Interviewer: The target is a bacterial albicidin resistance protein: MFEKYYTPEQRAQLAKRAEALGEERIREVEAEWPRLMEAVRAEMEKGTDPSAPRVQALARRWEALVEEFTGSDPGIEASLRRMYEQETTVHGINTASVRAMGEYIERALVADREEK

The starting design is this minibinder: SMADLTEKQRNMLIKRAERILKEAEESEDKSKDIKELAELLEKLVELFKDEDASNEEVMEVAEEAAEKAKNNEELAWAVKFLIQIFEGFPAAN

The two are predicted to dock like this:
């Protein structure tokens, strides 16, 4: 799947970052993502405005986790977005709900930047 | 092939697969899917050790493991990241 969305250079960067994170940090990330998604989903279901401080806090956690794997590389982030946009499942994870949460988070990050 | 993994990369994949295998075996979820997941993870560990194993064989077993884990949130995310890390390594290409 990665070969469809990522260049060989981008895959090498992802590999290097995974090696640098180490086993303990990757295990923490594995546990944090489902908790974060549950919290985001709950706010979306309540209809909470993305500008609300609690949504902006969730959005910063989401952004930080994504950046830990992408290294804030815009090309890698674009490739990741395309993969979740075009696939119905990524490594067993359903993409429809992840895309919806990501769009909500993006609105929160934009609102945060505009208020500052 | 698995021969393209560095020793560090191979050991990382093996250690992670063995940890997930232990978690699946110790899980309170005793469903057929989780039992099958454990068997698939055992096979993945052996494939990561086998320098002659193909990318296609590894990915087939790994995607089946992801399917068996999908309804157990903790195991699903652990398996997801195992596959994601493998796909970043040159051996997956």
């Amino acid at each position: 799947m990665f070969e469809k969305y990522y260049t060989p250079e981008q895959r090498a960067q992802l590999a290097k970052r995974a090696e640098a994170l180490g086993e303990e940090r990757i295990r923490e990330v594995e546990a944090e993502w489902p908790r974060l998604m549950e919290a985001v989903r709950a706010e979306m279901e309540k209809g909470t405005d993305p500008s609300a401080p609690r949504v902006q806090a969730l959005a910063r956690r989401w952004e930080a986790l994504v950046e830990e794997f992408t290294g804030s590389d815009p090309g890698i982030e674009a490739s990741l977005r395309r993969m979740y946009e075009q696939e119905t499942t990524v490594h067993g994870i359903n993409t429809a709900s992840v895309r919806a949460m990501g769009e909500y988070i993006e609105r929160a990050l934009v609102a945060d930047r505009e208020e500052k | 092939s698995m021969a393209d993994l560095t020793e560090k990369q191979r050991n990382m994949l093996i250690k992670r697969a063995e940890r997930i295998l232990k978690e699946a075996e110790e899980s309170e979820d005793k469903s057929k899917d989780i039992k099958e997941l454990a068997e698939l993870l055992e096979k993945l560990v052996e494939l990561f050790k086998d320098e002659d194993a193909s990318n296609e064989e590894v990915m087939e077993v790994a995607e089946e493991a992801a399917e068996k884990a999908k309804n157990n949130e903790e195991l699903a995310w652990a398996v997801k990241f195992l596959i994601q890390i493998f796909e970043g390594f040159p051996a997956a290409n």

Designer: All structures and outcomes here are predictions, computed from modelled interfaces rather than measured.

Interviewer: What happens with phenylalanine in place of Lys80, in the binder's fourth helix?

Designer: It scores below the starting design, our reference. Lysine lies against the target's His91 and Ile93 and hydrogen-bonds to its Tyr84. The ring keeps the first two and adds the target's Val90, but cannot make the hydrogen bond, which may be the cost.

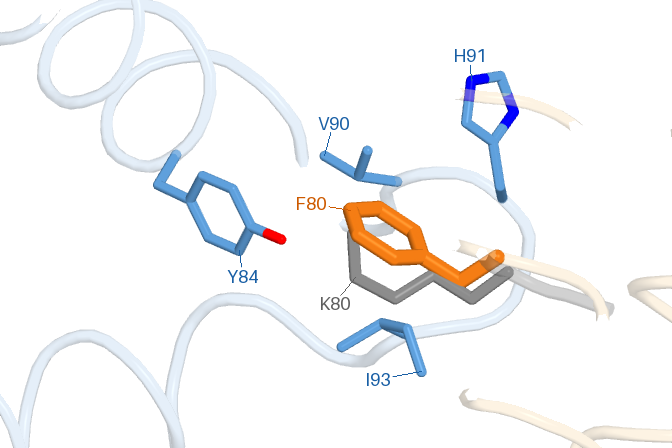
Phenylalanine in place of Lys80, with the old side chain gray, the new one orange and the target's Tyr84, Val90, His91 and Ile93 blue. Only one of the repeated predictions is pictured each time, with dashes for its possible hydrogen bonds; the text follows the consensus of the predictions, so the two can differ.

Interviewer: What about glutamate in place of Lys80, leucine in place of Ile83 and leucine in place of Glu87, all in that helix?

Designer: The predicted effect is strongly negative, and no reliable binding arrangement emerges. All three original residues touch the target's His91. Glu87 also hydrogen-bonds to it and to the backbone of the target's Met1 and Phe2. Leucine cannot supply those bonds, though the loss may involve any of the edits.

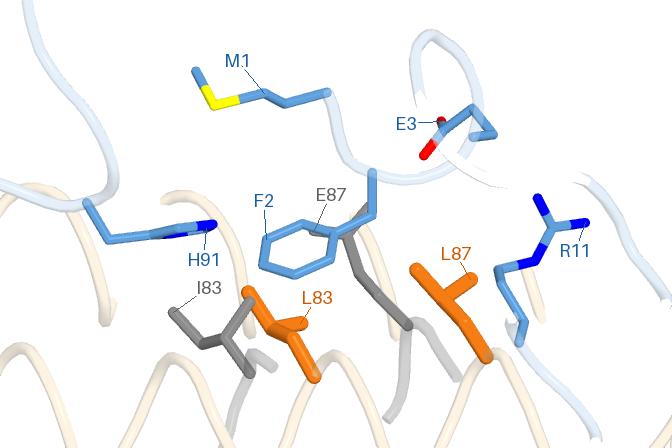
Leucine in place of both Ile83 and Glu87, near the target's Met1, Phe2 and His91.

Interviewer: And alanine in place of Gly88, further along the helix?

Designer: That scores above the reference and replaces it. Glycine only grazes the target, whereas alanine's methyl group rests against the target's Leu14 and Ala15. It probably fills a small gap, and alanine also generally stabilizes a helix better than glycine.

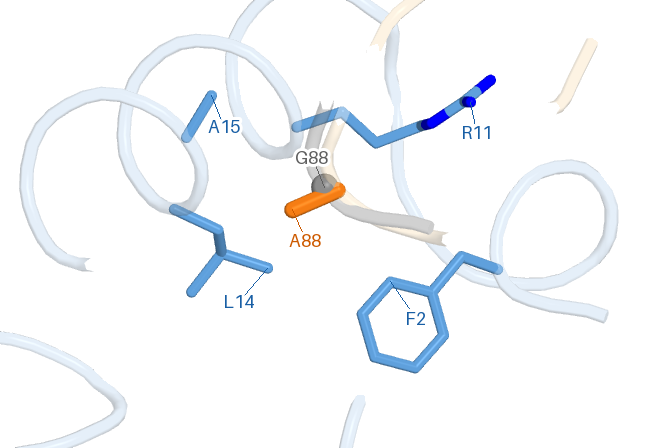
Alanine in place of Gly88, beside the target's Phe2, Arg11, Leu14 and Ala15.

Interviewer: How does tyrosine in place of Glu73, in a binder loop, fare?

Designer: Its predicted effect is negative. Glutamate touches the target's Pro34 and sits near the like-charged Glu38. Tyrosine removes that repulsion, keeps the proline contact and hydrogen-bonds to its backbone. Elsewhere the binder's Phe89 loses the target's Glu19, but the local contacts don't explain the drop.

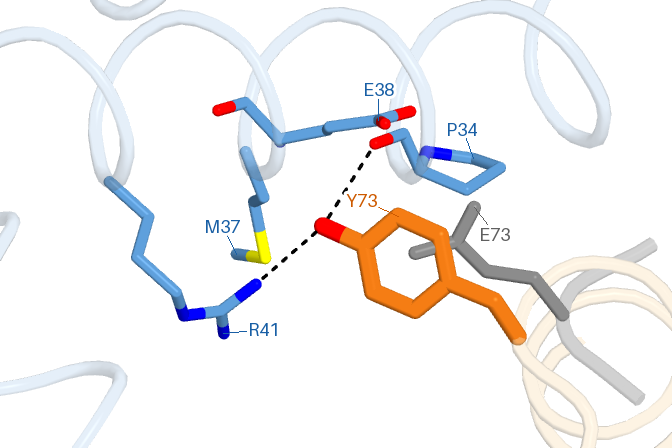
Tyrosine in place of Glu73, near the target's Pro34, Glu38 and Arg41.

Interviewer: Suppose the fourth helix has valine in place of Gln84?

Designer: The design scores below the reference. Glutamine reaches the target's Phe2, Phe69 and His91, while valine reaches only Phe2. A short, branched side chain seems unable to span this aromatic patch.

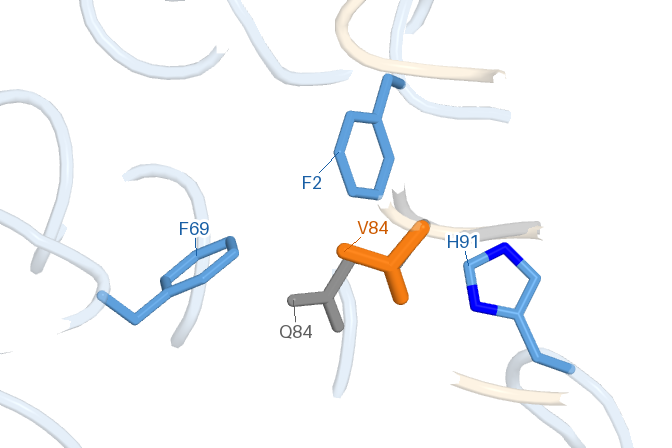
Valine in place of Gln84, with the target's Phe2, Phe69 and His91.

Interviewer: What comes of methionine in place of Phe81 with aspartate in place of Ile85, in the same helix?

Designer: The predicted effect is positive, so this becomes the reference. Methionine keeps phenylalanine's contacts with the target's Val29 and Glu30 but gives up Trp33. Aspartate touches the target's Ala18, as isoleucine does. The binder's Glu73 gains a salt bridge to the target's Arg41, while its Arg16 loses one to Glu23. These trades offer no clear explanation, and neither edit can be credited alone.

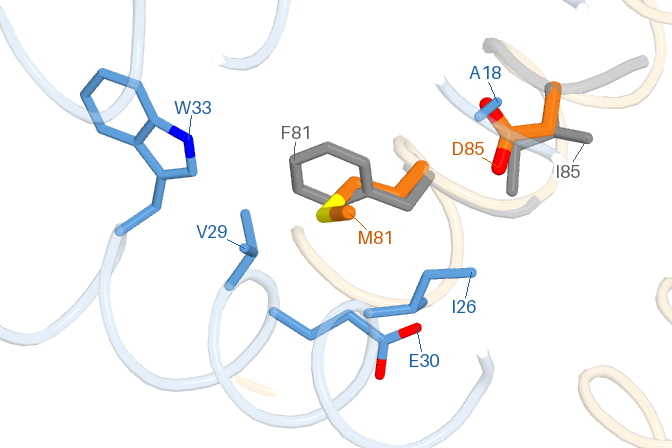
Methionine in place of Phe81 and aspartate in place of Ile85, by the target's Ala18, Val29, Glu30 and Trp33.

Interviewer: Consider glutamate in place of Lys80 and phenylalanine in place of Ala91, also in that helix.

Designer: Together they score below the reference. Glutamate keeps lysine's contacts with the target's His91 and Ile93, and phenylalanine meets the target's Pro8, Arg11 and Ala12, where alanine has no lasting contact. However, the binder's Glu87 loses its backbone hydrogen bond to the target's Phe2, and Ala88 parts from the target's Leu14. The added contacts may come at the expense of more useful ones.

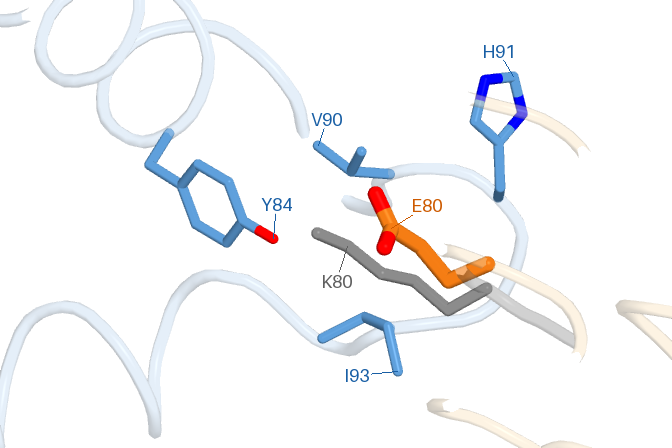
Glutamate in place of Lys80, near the target's Tyr84, His91 and Ile93.

Interviewer: What about glutamine in place of Arg16 in the first helix, with arginine in place of Glu73 and proline in place of Glu74 in the loop?

Designer: This scores far below the reference, with no dependable placement on the target. In the reference, Arg16 leans on the target's Ile26, Glu73 pairs with its Arg41, and Glu74 brushes its Pro34. The charge reversal could turn attraction into repulsion, and proline could constrain the loop, but the effects can't be separated.

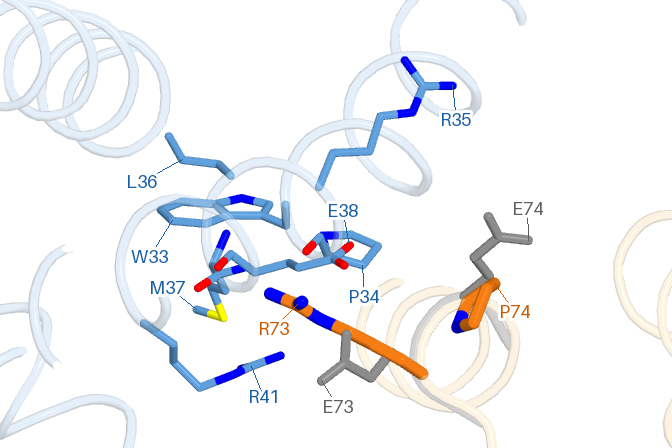
Arginine in place of Glu73 and proline in place of Glu74, laid onto the reference pose near the target's Pro34, Glu38 and Arg41.

Interviewer: And isoleucine in place of Arg16, serine in place of Glu87 and asparagine in place of Ala88?

Designer: The predicted effect is heavily negative, and the binder's position becomes uncertain. Serine is probably too short for glutamate's hydrogen bonds to the target's Met1, Phe2 and His91. Asparagine brings a polar group where alanine meets the target's nonpolar Phe2, Leu14 and Ala15. Replacing Arg16 may contribute too.

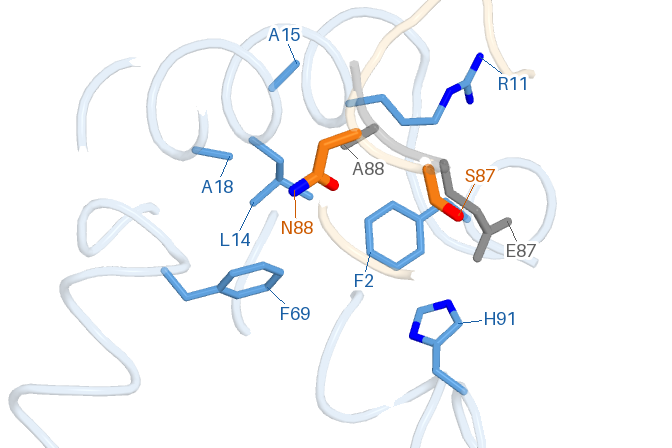
Serine in place of Glu87 and asparagine in place of Ala88, overlaid on the reference pose by the target's Phe2, Leu14, Ala15 and His91.

Interviewer: How does phenylalanine in place of Lys80 do on the current reference?

Designer: It scores about level, so the reference stays. The ring again adds the target's Val90 to His91 and Ile93. Here lysine has no hydrogen bond to the target's Tyr84 to lose, which may be why the same edit now costs nothing apparent.

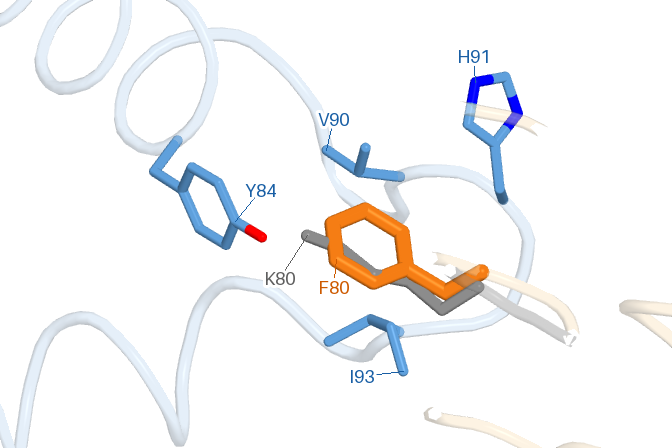
Phenylalanine in place of Lys80, alongside the target's Tyr84, Val90, His91 and Ile93.

Interviewer: Take arginine in place of Gln9 and leucine in place of Arg16 in the first helix, plus asparagine in place of Ala91.

Designer: That design scores far below the reference and yields no trustworthy complex. It removes the glutamine that hydrogen-bonds to the target's Glu19 and the arginine lying against its Ile26; Ala91 has no stable contact to lose. Every design replacing Arg16 so far drops sharply, but always with other edits, so its role remains a suspicion.

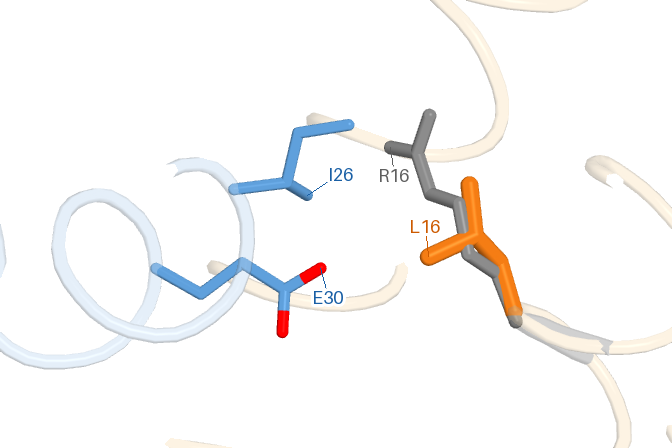
Leucine in place of Arg16, superimposed on the reference pose near the target's Ile26 and Glu30.

Interviewer: What about proline in place of Ala38 in the second helix, with isoleucine in place of Ala76 and proline in place of Ala78 in the fourth?

Designer: The predicted effect is positive, and all three carry forward into a new reference. Isoleucine rests on the target's Gly92, whereas alanine only skims Ile93. Pro78 keeps alanine's contact with the target's Glu30, and the binder's position 38 has no persistent contact either way. Better filling beside the target's loop, or stiffening by proline, could outweigh the lost salt bridge between the binder's Glu73 and the target's Arg41, but no edit is isolated.

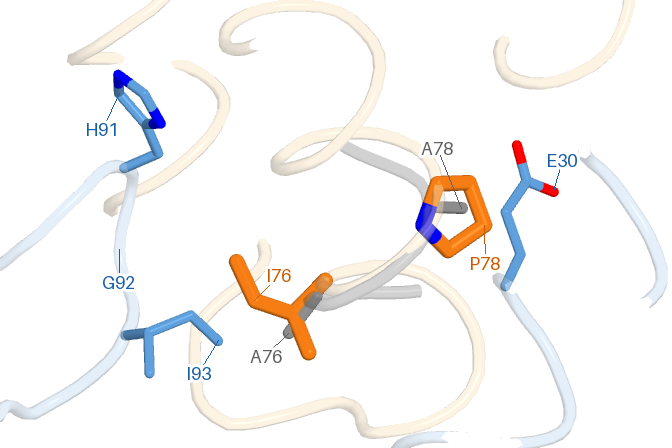
Isoleucine in place of Ala76 and proline in place of Ala78, near the target's Glu30, Gly92 and Ile93.

Interviewer: And glutamine in place of Arg19 in the first helix, with valine in place of Ala66 in the third?

Designer: The pair scores far below the reference, leaving the binding geometry unresolved. Arg19 forms a salt bridge with the target's Glu30, despite lying against the like-charged Arg27, and neutral glutamine cannot replace it. Valine might also crowd the target's His91 and Gly92, which alanine just reaches.

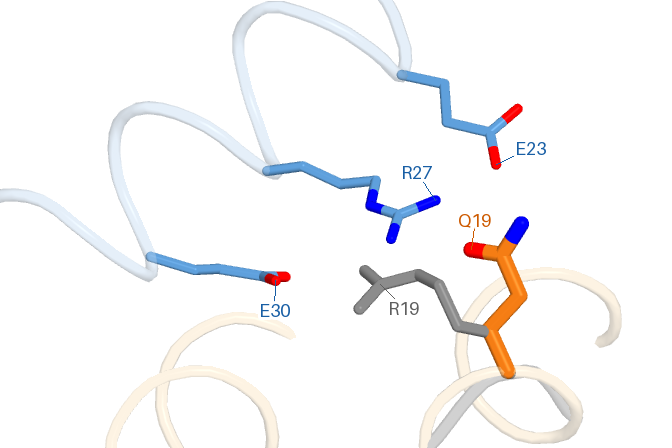
Glutamine in place of Arg19, laid onto the reference pose by the target's Glu23, Arg27 and Glu30.

Interviewer: What does leucine in place of Trp77, in the fourth helix, do?

Designer: Its predicted effect is large and negative. Tryptophan spans the target's Glu30, Trp33, Pro34, Met37 and Ile93. Leucine keeps only Trp33 and picks up His91. As a lone edit, this suggests that the patch needs the broad ring, and hydrophobicity alone isn't enough.

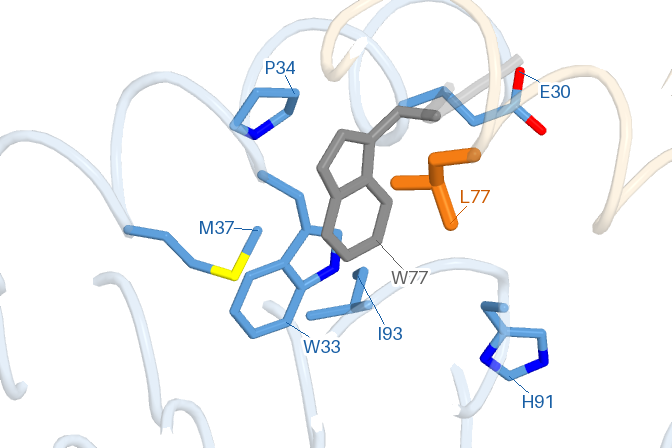
Leucine in place of Trp77, among the target's Trp33, Pro34, Met37 and Ile93.

Interviewer: How about tryptophan in place of Met12 in the first helix, with lysine in place of Ile83 and glutamine in place of Phe89 in the fourth?

Designer: It scores far below the reference, and no credible docking is predicted. Met12 and Phe89 both touch the target's Glu19, Phe89 also covers its Ala15, and Ile83 meets its His91. Extra bulk at one nonpolar contact and polarity at the others could each disturb the fit.

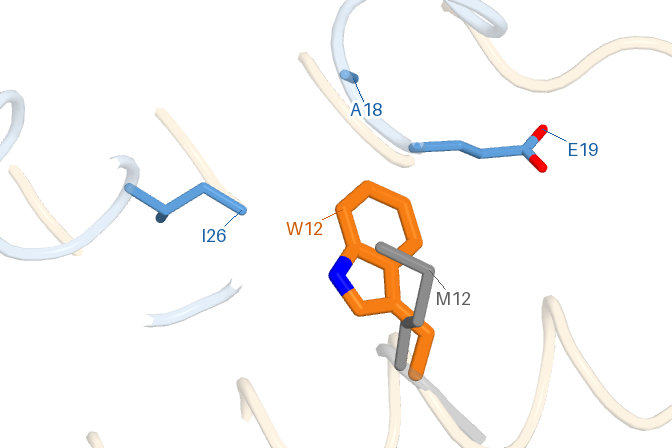
Tryptophan in place of Met12, overlaid on the reference pose near the target's Ala18, Glu19 and Ile26.

Interviewer: And tryptophan in place of Arg19 by itself?

Designer: The predicted effect is sharply negative, with no well-defined binding position. Tryptophan cannot form arginine's salt bridge to the target's Glu30, and its bulk may fit poorly beside the target's Arg27. Together with the glutamine design, this points to a need for a long, positive side chain.

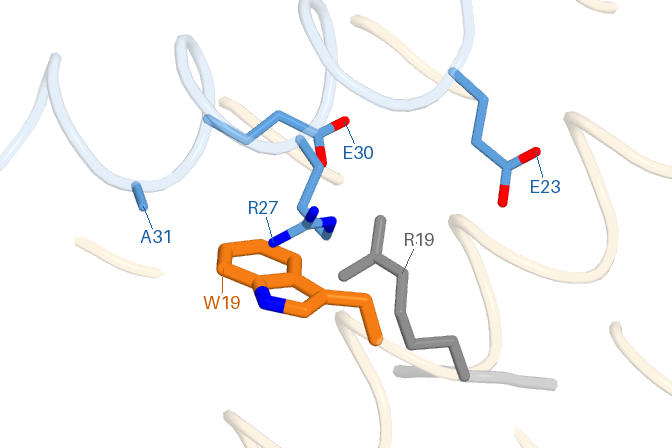
Tryptophan in place of Arg19, near the target's Glu23, Arg27 and Glu30.

Interviewer: What happens with aspartate in place of Lys80?

Designer: It scores below the reference. Aspartate keeps the contacts with the target's His91 and Ile93, even adding a hydrogen bond to His91. Meanwhile the binder's Trp77 loses the target's Glu30, and Asp85 loses the target's Ala18. The contacts give no clear cause, but every design with an acid here scores lower, hinting that negative charge is unwelcome.

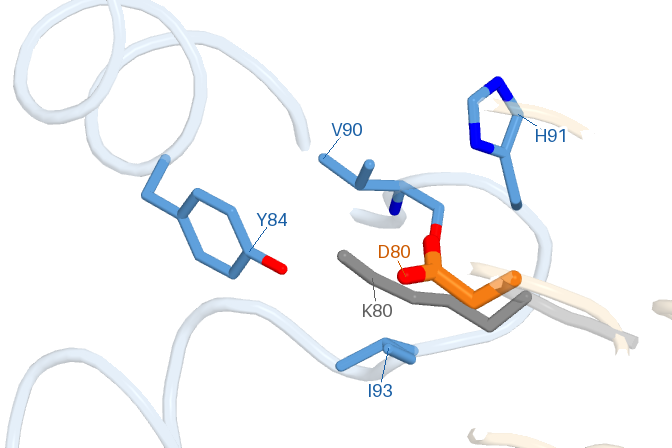
Aspartate in place of Lys80, beside the target's Tyr84, His91 and Ile93.

Interviewer: What about alanine in place of Lys15 in the first helix, with methionine in place of Gln84 and isoleucine in place of Ala88?

Designer: The predicted effect is roughly neutral, and the reference stays. Alanine gives up lysine's salt bridge to the target's Glu23. Methionine preserves the contacts with the target's Phe2 and Phe69, and isoleucine those with its Phe2, Leu14 and Ala15. Both positions seem to accept these nonpolar replacements, though gains and losses could be cancelling.

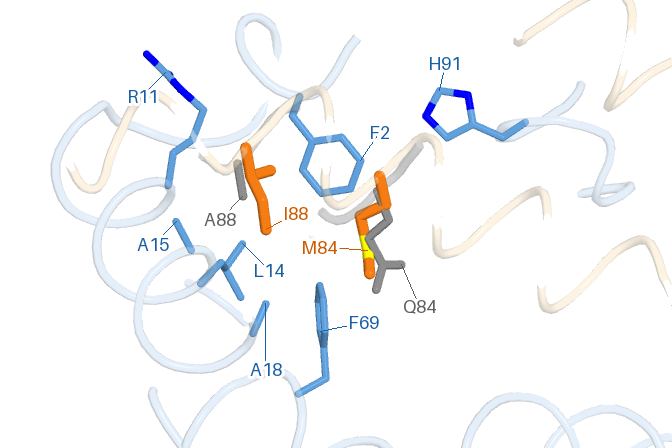
Methionine in place of Gln84 and isoleucine in place of Ala88, by the target's Phe2, Leu14, Ala15 and Phe69.

Interviewer: Which design is best overall?

Designer: The one carrying Pro38, Ile76, Pro78, Met81, Asp85 and Ala88. It scores far above the start, with a confidently predicted interface: SMADLTEKQRNMLIKRAERILKEAEESEDKSKDIKELPELLEKLVELFKDEDASNEEVMEVAEEAAEKAKNNEELIWPVKMLIQDFEAFPAAN

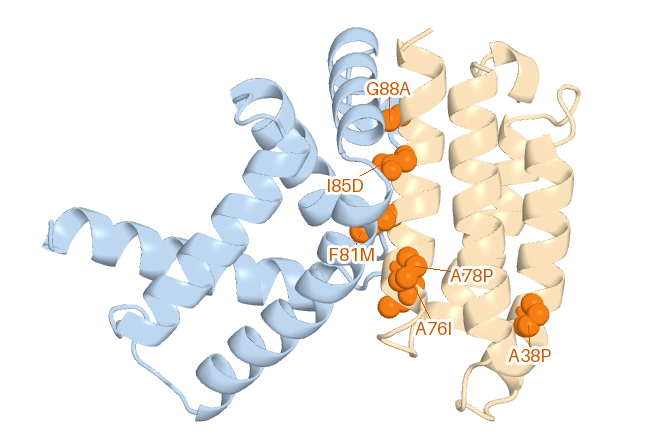
The final complex, with the target pale blue, the binder pale orange and side chains that differ from the start as orange spheres.

Interviewer: So what does this target want from a binder?

Designer: The predictions favor an interface carried by the fourth helix and supported by the first. Single edits make the clearest case for a broad ring at Trp77, over the target's Trp33, Pro34 and Met37, and a positive Arg19 facing its Glu30. They also favor alanine over glycine at binder position 88, against the target's Leu14 and Ala15, and a side chain at binder position 84 long enough to reach the target's Phe2 and Phe69.

Combined edits suggest, less firmly, keeping the binder's Glu87 for hydrogen bonds to the target's first residues and His91, along with the binder's Arg16 and nonpolar Ile83 and Phe89. Ile76 with the two prolines, and Met81 with Asp85, are supported only as groups.

The predictions argue against shrinking Trp77 or Gln84, neutralizing Arg19, or putting an acid in place of Lys80. A new contact is no guarantee either, since several designs gain one and still score lower.